# Fitting a minibinder to a Fluviicola acetyltransferase

A phenylalanine on one helix of the target, a GCN5-related N-acetyltransferase from Fluviicola, meets side chains from two helices and a loop of a 67-residue minibinder.

Target sequence: MYTIIPFEKKYQEGISEMMTGIQDEFEILFRNPDGKQISDIAGPENLFWIALNGNEVAGTIGVSRIDDDSAFLRHLFVSKEHRGAQSNVSKRLLDIALNEAKILGYKSIYLGTMEQFKAAQRFYSKNNFVCIPREALPTEMPVSPMDTIFYLLKNKELNPAL

Starting binder: SLAEFREELQEALQKALEVNGYSAEEALFALLEEANEGAGDNLTEEELEVFKEVAREFMEEQARRRQ

Backbone model:
């Protein structure tokens, strides 16, 4: 069964191995030229969790701060062998990330994806994210040029807990 | 359709280059990351083959422009 833990630098090699496996499906002839890995960006404002299956990294998710009230999801990746309803890895990663975001006091969680990628859209919709226009995004949120559809989850429990 | 999917990928890559100032490699990796984000497979087998064709052609074209 999968164990979900906070990222630590010692897992970066396993994460890179997972990403290489994903990239091999696409027959990409070169590695990521940016070179920014989770270990390069993780910190107090950029939190990450990993899913472990034994010694193997099966997935990742990140929550990055926009401001005191808002964060965005990033880097939700699951290796091919662990995708789909049987493993439930993506749901478990999402639940832990959202619970920690609530504990940290974030009221709004944002994300972007491409409208061509329906599985991602269905996943977020099933998890209570609501589609929003680009104009509703916080100005400070980094937005990938690839993102064309955006989602928001408001943390309703934090309204009572101010 | 697959033809629309191909055009949309090509347009996304060109936008990243021309509007956002990405290198060719950055644009392709950004697209790859979006295709693999989420709980399930975002691409059918046919869409995966189109993706691979678009990626190869894009990188070949960008290499020609730099030489």
């Amino acid at each position: 069964m999968y164990t979900i833990i906070p990222f630590e630098k010692k897992y970066q090699e396993g994460i890179s191995e997972m990403m290489t496996g994903i990239q091999d499906e696409f027959e990409i002839l070169f590695r990521n030229p940016d070179g920014k890995q989770i270990s390069d960006i993780a910190g107090p404002e950029n939190l990450f969790w990993i899913a472990l299956n034994g010694n193997e990294v099966a997935g990742t998710i990140g929550v990055s701060r926009i401001d005191d009230d808002s964060a965005f999801l990033r880097h939700l990746f699951v290796s091919k062998e662990h995708r789909g309803a049987q493993s439930n890895v993506s749901k478990r990663l999402l639940d832990i990330a959202l619970n920690e975001a609530k504990i940290l006091g974030y009221k709004s969680i944002y994300l972007g994806t491409m409208e061509q990628f329906k599985a991602a859209q269905r996943f977020y919709s099933k998890n209570n994210f609501v589609c929003i226009p680009r104009e509703a995004l916080p100005t400070e949120m980094p937005v990938s040029p690839m993102d064309t559809i955006f989602y928001l989850l408001k943390n309703k429990e934090l309204n009572p807990a101010l | 359709s697959l033809a629309e999917f191909r055009e949309e990928l090509q347009e996304a890559l060109q936008k990243a280059l021309e509007v956002n100032g990405y290198s060719a490699e950055e644009a392709l990796f950004a697209l790859l990351e979006e295709a693999n984000e989420g709980a399930g497979d975002n691409l059918t087998e046919e869409e995966l083959e189109v993706f691979k064709e678009v990626a190869r052609e894009f990188m070949e074209e960008q290499a020609r422009r730099r030489q």

That residue is the target's Phe26. The binder's second helix runs past it, and the following loop reaches the target's Leu76 and Arg83. All structures and changes in binding described here come from computation, not experiment. Each round tests a replacement in the working design, the best binder so far.

## Round 1: E8Q

E8Q is predicted to make no real difference to binding. In the binder's first helix, Glu8 packs against and hydrogen-bonds to the target's Gln116. Glutamine does both too, so the charge appears dispensable. Glu8 stays.

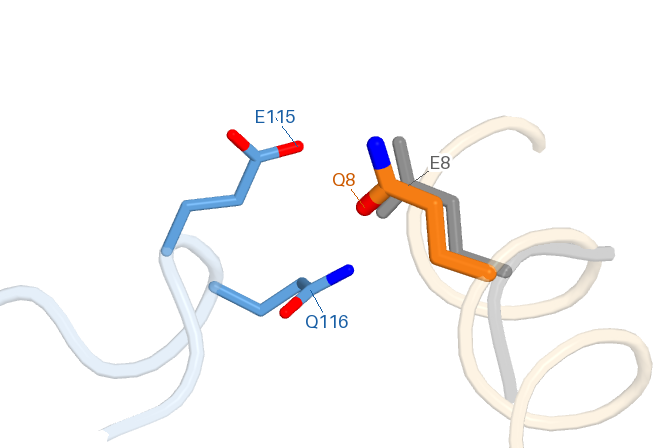
E8Q beside the target's Glu115 and Gln116, with the old side chain gray, the new one orange and target residues blue. Only one of the repeated predictions is pictured each time, with dashes for its possible hydrogen bonds; the discussion ignores those that don't recur across predictions.

## Round 2: F29Y

With F29Y, computed affinity is similar to the working design's. Phe29, in the binder's second helix, lies against the target's Phe30, Asn32 and Pro33. Tyrosine trades Asn32 for the target's Met19 and Lys36, while nearby backbone hydrogen bonds rearrange. The changes seem to balance, and Phe29 remains.

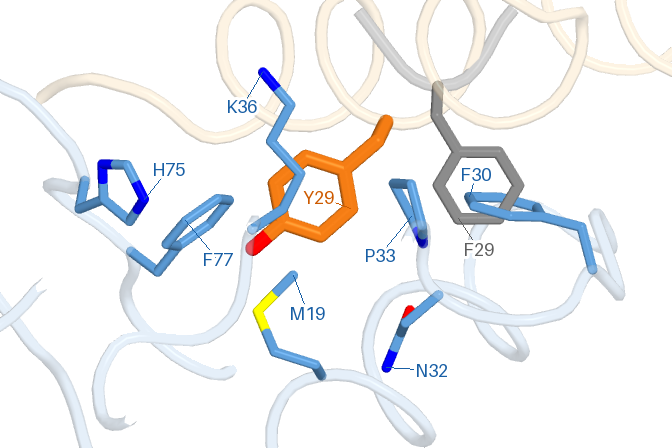
F29Y with the target's Met19, Phe30, Asn32, Pro33 and Lys36.

## Round 3: F29E

Under F29E, the modelled interface becomes neither stronger nor weaker. Glutamate still touches the target's Phe30, loses Pro33 and hydrogen-bonds to Asn32. That polar contact may offset the missing ring, but the replacement is not kept.

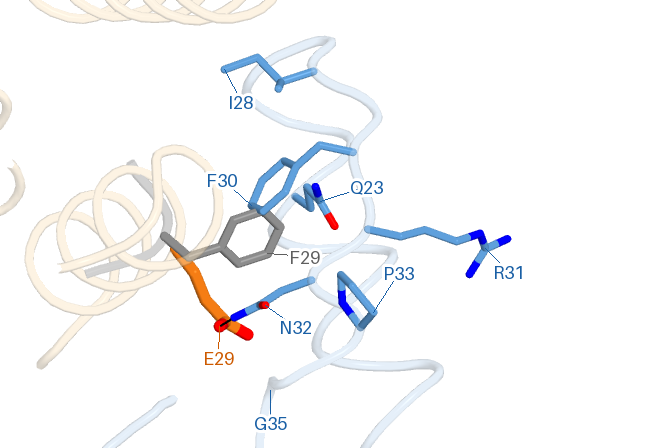
F29E near the target's Phe30, Asn32 and Pro33.

## Round 4: D41E

D41E yields a binder expected to grip about as firmly. The binder's loop residue Asp41 forms a salt bridge with the target's Arg83, whereas the longer glutamate only grazes the target's Ala119. The bridge may be worth little, or a new hydrogen bond from binder Glu37 to target Tyr124 may compensate. Asp41 stays.

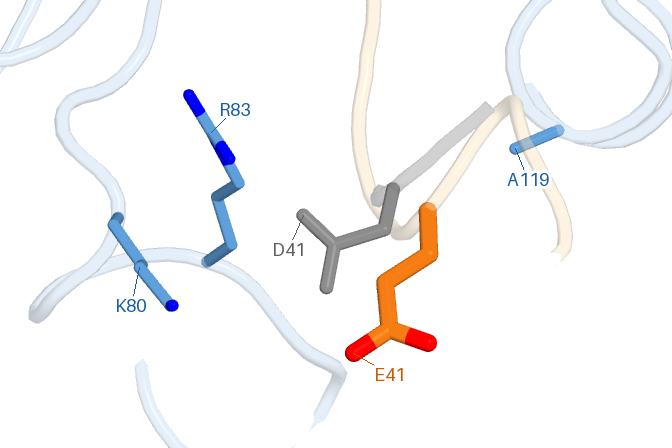
D41E with the target's Lys80, Arg83 and Ala119.

## Round 5: L28K

L28K makes the binder a worse partner in the prediction. Leu28, in its second helix, packs against the target's Phe30. Lysine keeps that contact, adds the target's Ile28 and hydrogen-bonds to the backbone of target Leu29. Placing a charge against these greasy residues may cost more than the contacts repay, and Leu28 is retained.

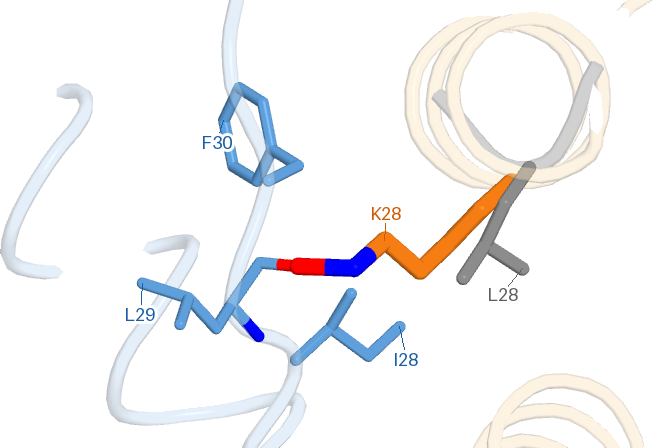
L28K beside the target's Ile28, Leu29 and Phe30.

## Round 6: L48I

For L48I, predicted affinity is about the same. Leu48, in the binder's third helix, rests on the target's Phe26. Isoleucine, equally large and nonpolar, does likewise, and the working design is unchanged.

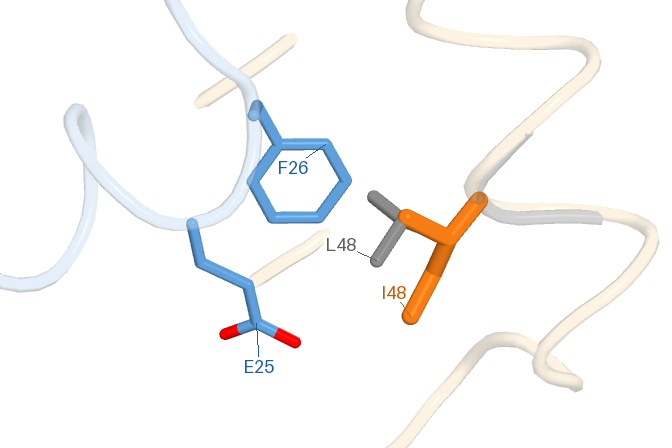
L48I next to the target's Glu25 and Phe26.

## Round 7: L48W

Under L48W, the computed interface weakens. Tryptophan still meets the target's Phe26, but contacts shift elsewhere: binder Asn36 leaves that ring, and binder Glu8 loses its hydrogen bond to target Gln116. Although other contacts form, the bulky indole probably disturbs the fit. Leu48 stays.

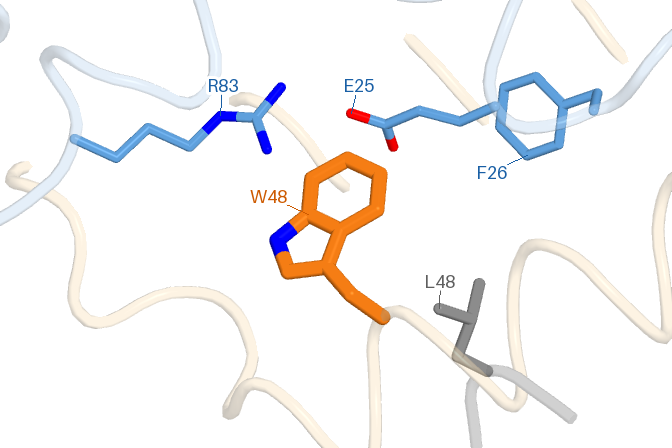
L48W with the target's Glu25, Phe26 and Arg83.

## Round 8: L32F

L32F gives a binder predicted to grip far more firmly. Leu32, in the binder's second helix, touches the target's Gln23 and Phe26. Phenylalanine keeps both and reaches the target's Ile22 and Phe30, while the binder's third helix gains contacts with target Ile28 and Phe30. The ring likely fills a hydrophobic hollow that leucine leaves partly empty. Phe32 enters the working design.

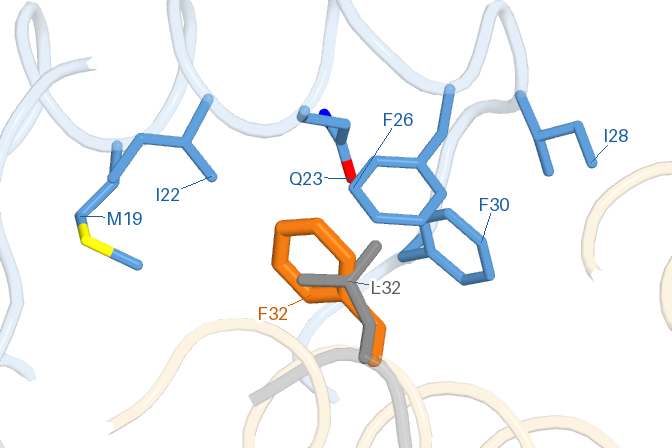
L32F among the target's Met19, Ile22, Gln23, Phe26, Ile28 and Phe30.

## Round 9: A3E

A3E leaves predicted binding essentially unchanged. Near the start of the binder's first helix, neither alanine nor glutamate makes a lasting contact with the target, which fits the outcome. Ala3 remains.

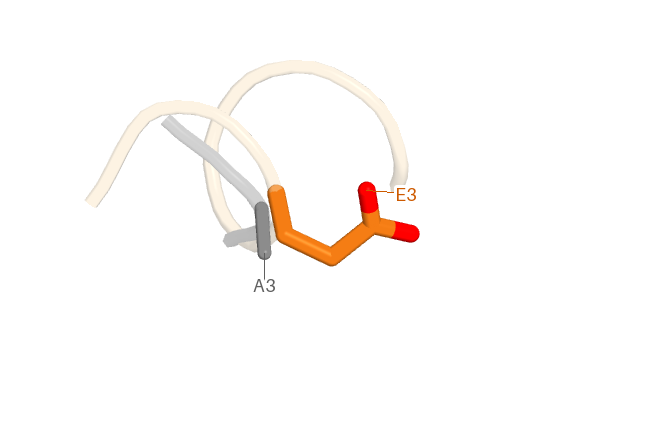
A3E, with no target residue close enough to be drawn.

## Round 10: E34A

With E34A, computed affinity is higher. Glu34, in the binder's second helix, packs against the target's Met114, Phe117 and Met146, but sits close to the target's negatively charged Asp147. Alanine preserves the packing without the like charge. Relief of repulsion is a plausible cause, and alanine also suits both a helix and nonpolar neighbours. Ala34 is carried forward.

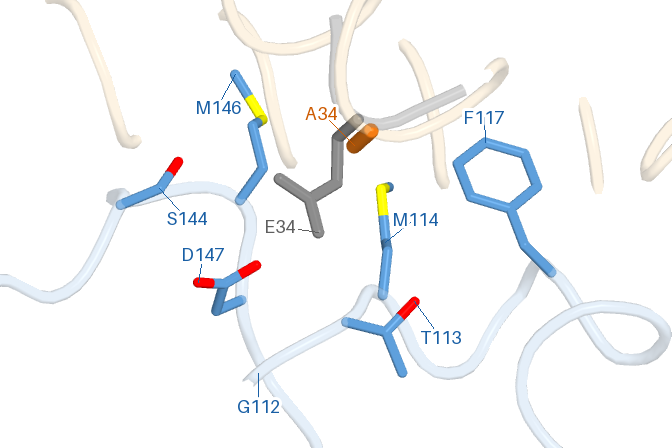
E34A near the target's Met114, Phe117, Met146 and Asp147.

## Round 11: N36A

Under N36A, the modelled interface becomes stronger. Late in the binder's second helix, Asn36 lies against the target's Ile22, Phe26 and Phe77. Alanine keeps the aromatic contacts and gives up Ile22. Next door, binder Glu37 gains a hydrogen bond to the backbone of target Leu76, though binder Gly38 loses one to target Ser90. Removing a polar amide from hydrophobic surroundings probably helps. Ala36 joins the working design.

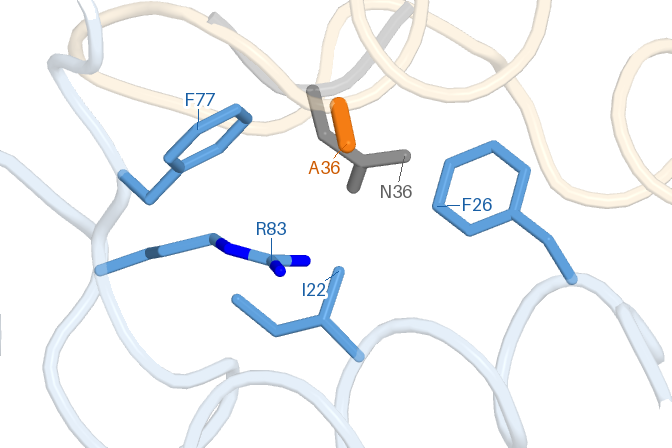
N36A with the target's Ile22, Phe26, Phe77 and Arg83.

## Round 12: L48F

L48F yields a binder expected to grip far less firmly. Leucine rests on the target's Phe26, but the variant cannot be placed reliably, so its contacts are unknown. With isoleucine tolerated and tryptophan unfavorable, aromatic bulk seems ill suited here. Why phenylalanine costs more is unclear, and the surrounding design has changed since those rounds. Leu48 stays.

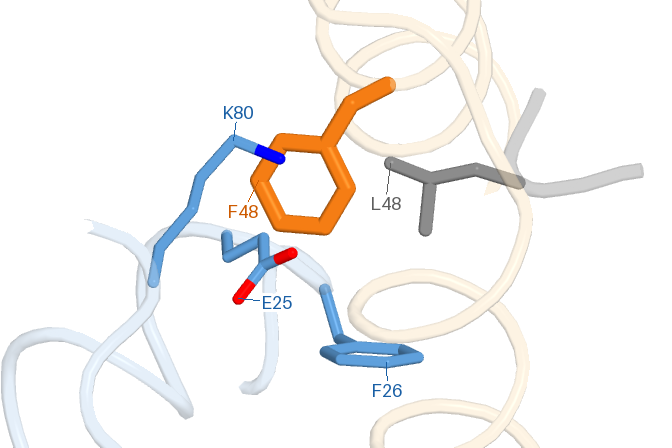
L48F laid onto the earlier design's pose, beside the target's Glu25, Phe26 and Lys80.

## Round 13: E37D

E37D has little effect on predicted binding. From the binder's loop, Glu37 hydrogen-bonds to the backbone of the target's His75 and Leu76 and packs against Leu76 and Phe77. The shorter aspartate loses those bonds and only brushes this region. The contacts do not explain why that costs so little. Glu37 is retained.

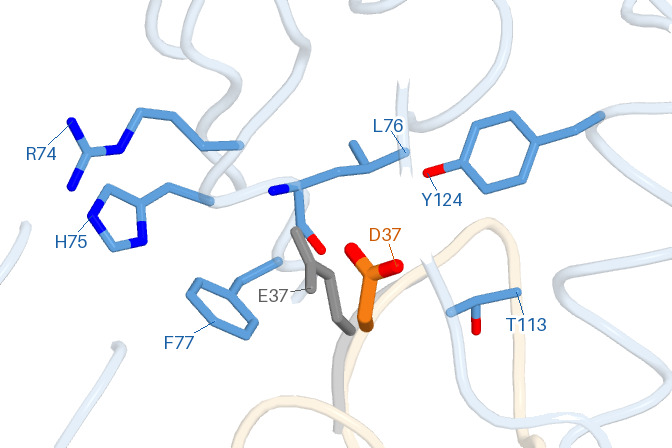
E37D near the target's His75, Leu76, Phe77 and Tyr124.

## Round 14: E25V

For E25V, computed affinity is far lower. Glu25, early in the binder's second helix, lies against the target's Phe30 and Pro33. With valine, no trustworthy arrangement of the complex emerges. Valine branches close to the backbone and favors helices less than glutamate, so it may unsettle this turn, though that is conjecture. Glu25 stays.

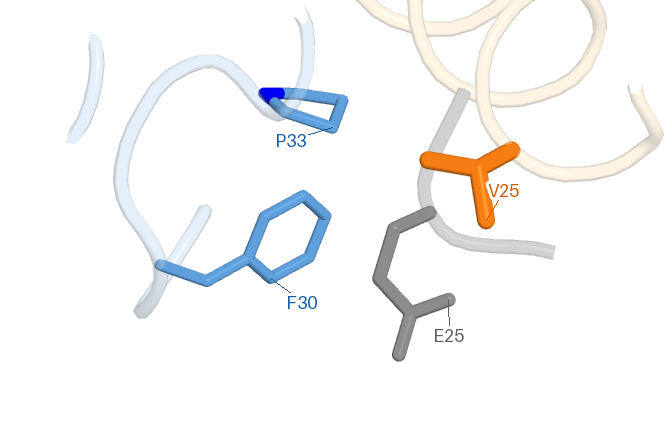
E25V laid onto the earlier design's pose, with the target's Phe30 and Pro33.

## Round 15: F29I

Under F29I, the predicted interface becomes much weaker. In the working design, the binder's Phe29 now spreads across the target's Gln23, Ile28 and the stretch from Phe30 to Pro33. Isoleucine keeps only Phe30, and binder Glu25 and Glu26 lose touch with target Pro33.

Glutamate was tolerated earlier, so losing the ring may not be the whole explanation. Isoleucine offers neither a broad face nor a side-chain hydrogen bond, and its branching may suit the helix poorly. The ring may also matter more in the current design. Phe29 remains.

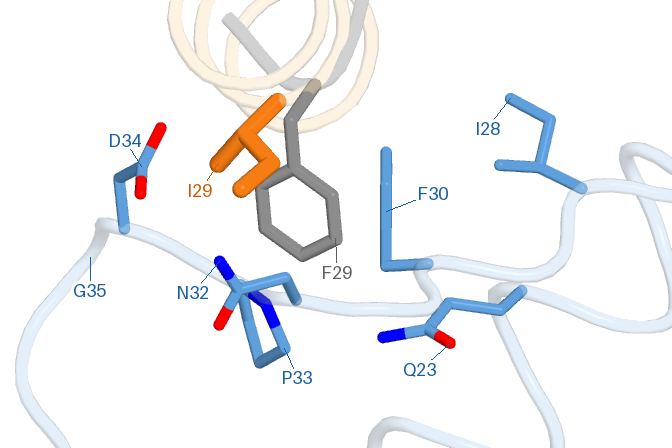
F29I beside the target's Gln23, Ile28, Phe30, Asn32 and Pro33.

## Round 16: A39S

A39S gives a binder predicted to hold on about as firmly. The binder's loop residue Ala39 packs against the target's Phe123, and its backbone hydrogen-bonds to target Ser90. Serine keeps the packing but loses the bond, apparently at little cost. Ala39 stays.

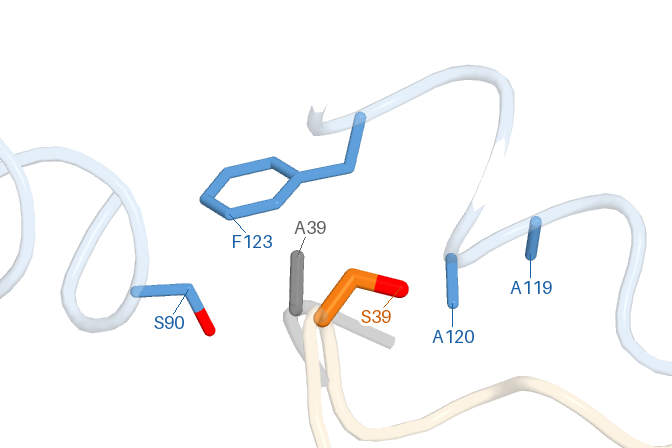
A39S with the target's Ser90, Ala119, Ala120 and Phe123.

## The final design

The best design carries L32F, E34A and N36A, all in the second helix. It is predicted to bind far better than the starting binder, with a confidently modelled interface.

Final binder: SLAEFREELQEALQKALEVNGYSAEEALFALFEAAAEGAGDNLTEEELEVFKEVAREFMEEQARRRQ

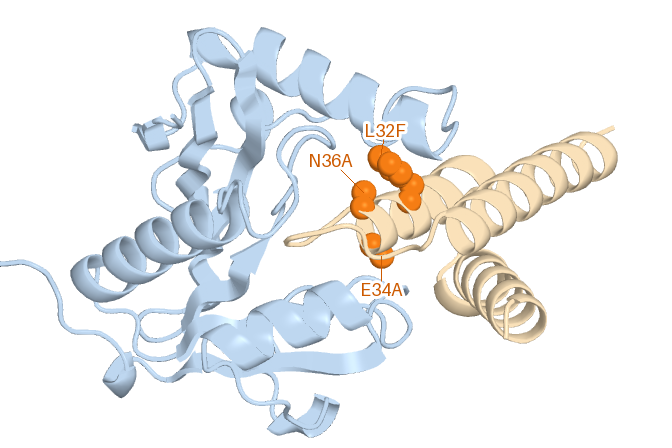
The whole final complex, with the target pale blue, the binder pale orange and the side chains that differ from the start as orange spheres.

## What this target wants

The predictions favor a largely nonpolar helix face against the target's Phe26 and its neighbours. Binder position 32 does best with phenylalanine, which in the final design touches the target's Met19, Ile22, Gln23, Phe26 and Ile28. Small, uncharged alanine is favored at binder position 34, near target Asp147, and at 36, against target Phe26 and Phe77.

Along the target's Phe30 to Pro33 loop, the predictions support keeping binder Glu25, Leu28 and Phe29, although tyrosine and glutamate were tolerated at 29 in the starting design. Binder position 48 suits leucine or isoleucine. Binder positions 3, 8, 37, 39 and 41 accept the replacements tried, even where a hydrogen bond or salt bridge disappears.

In the binder, the predictions argue against an acid at 34, lysine at 28, aromatic bulk at 48, and the beta-branched valine at 25 or isoleucine at 29.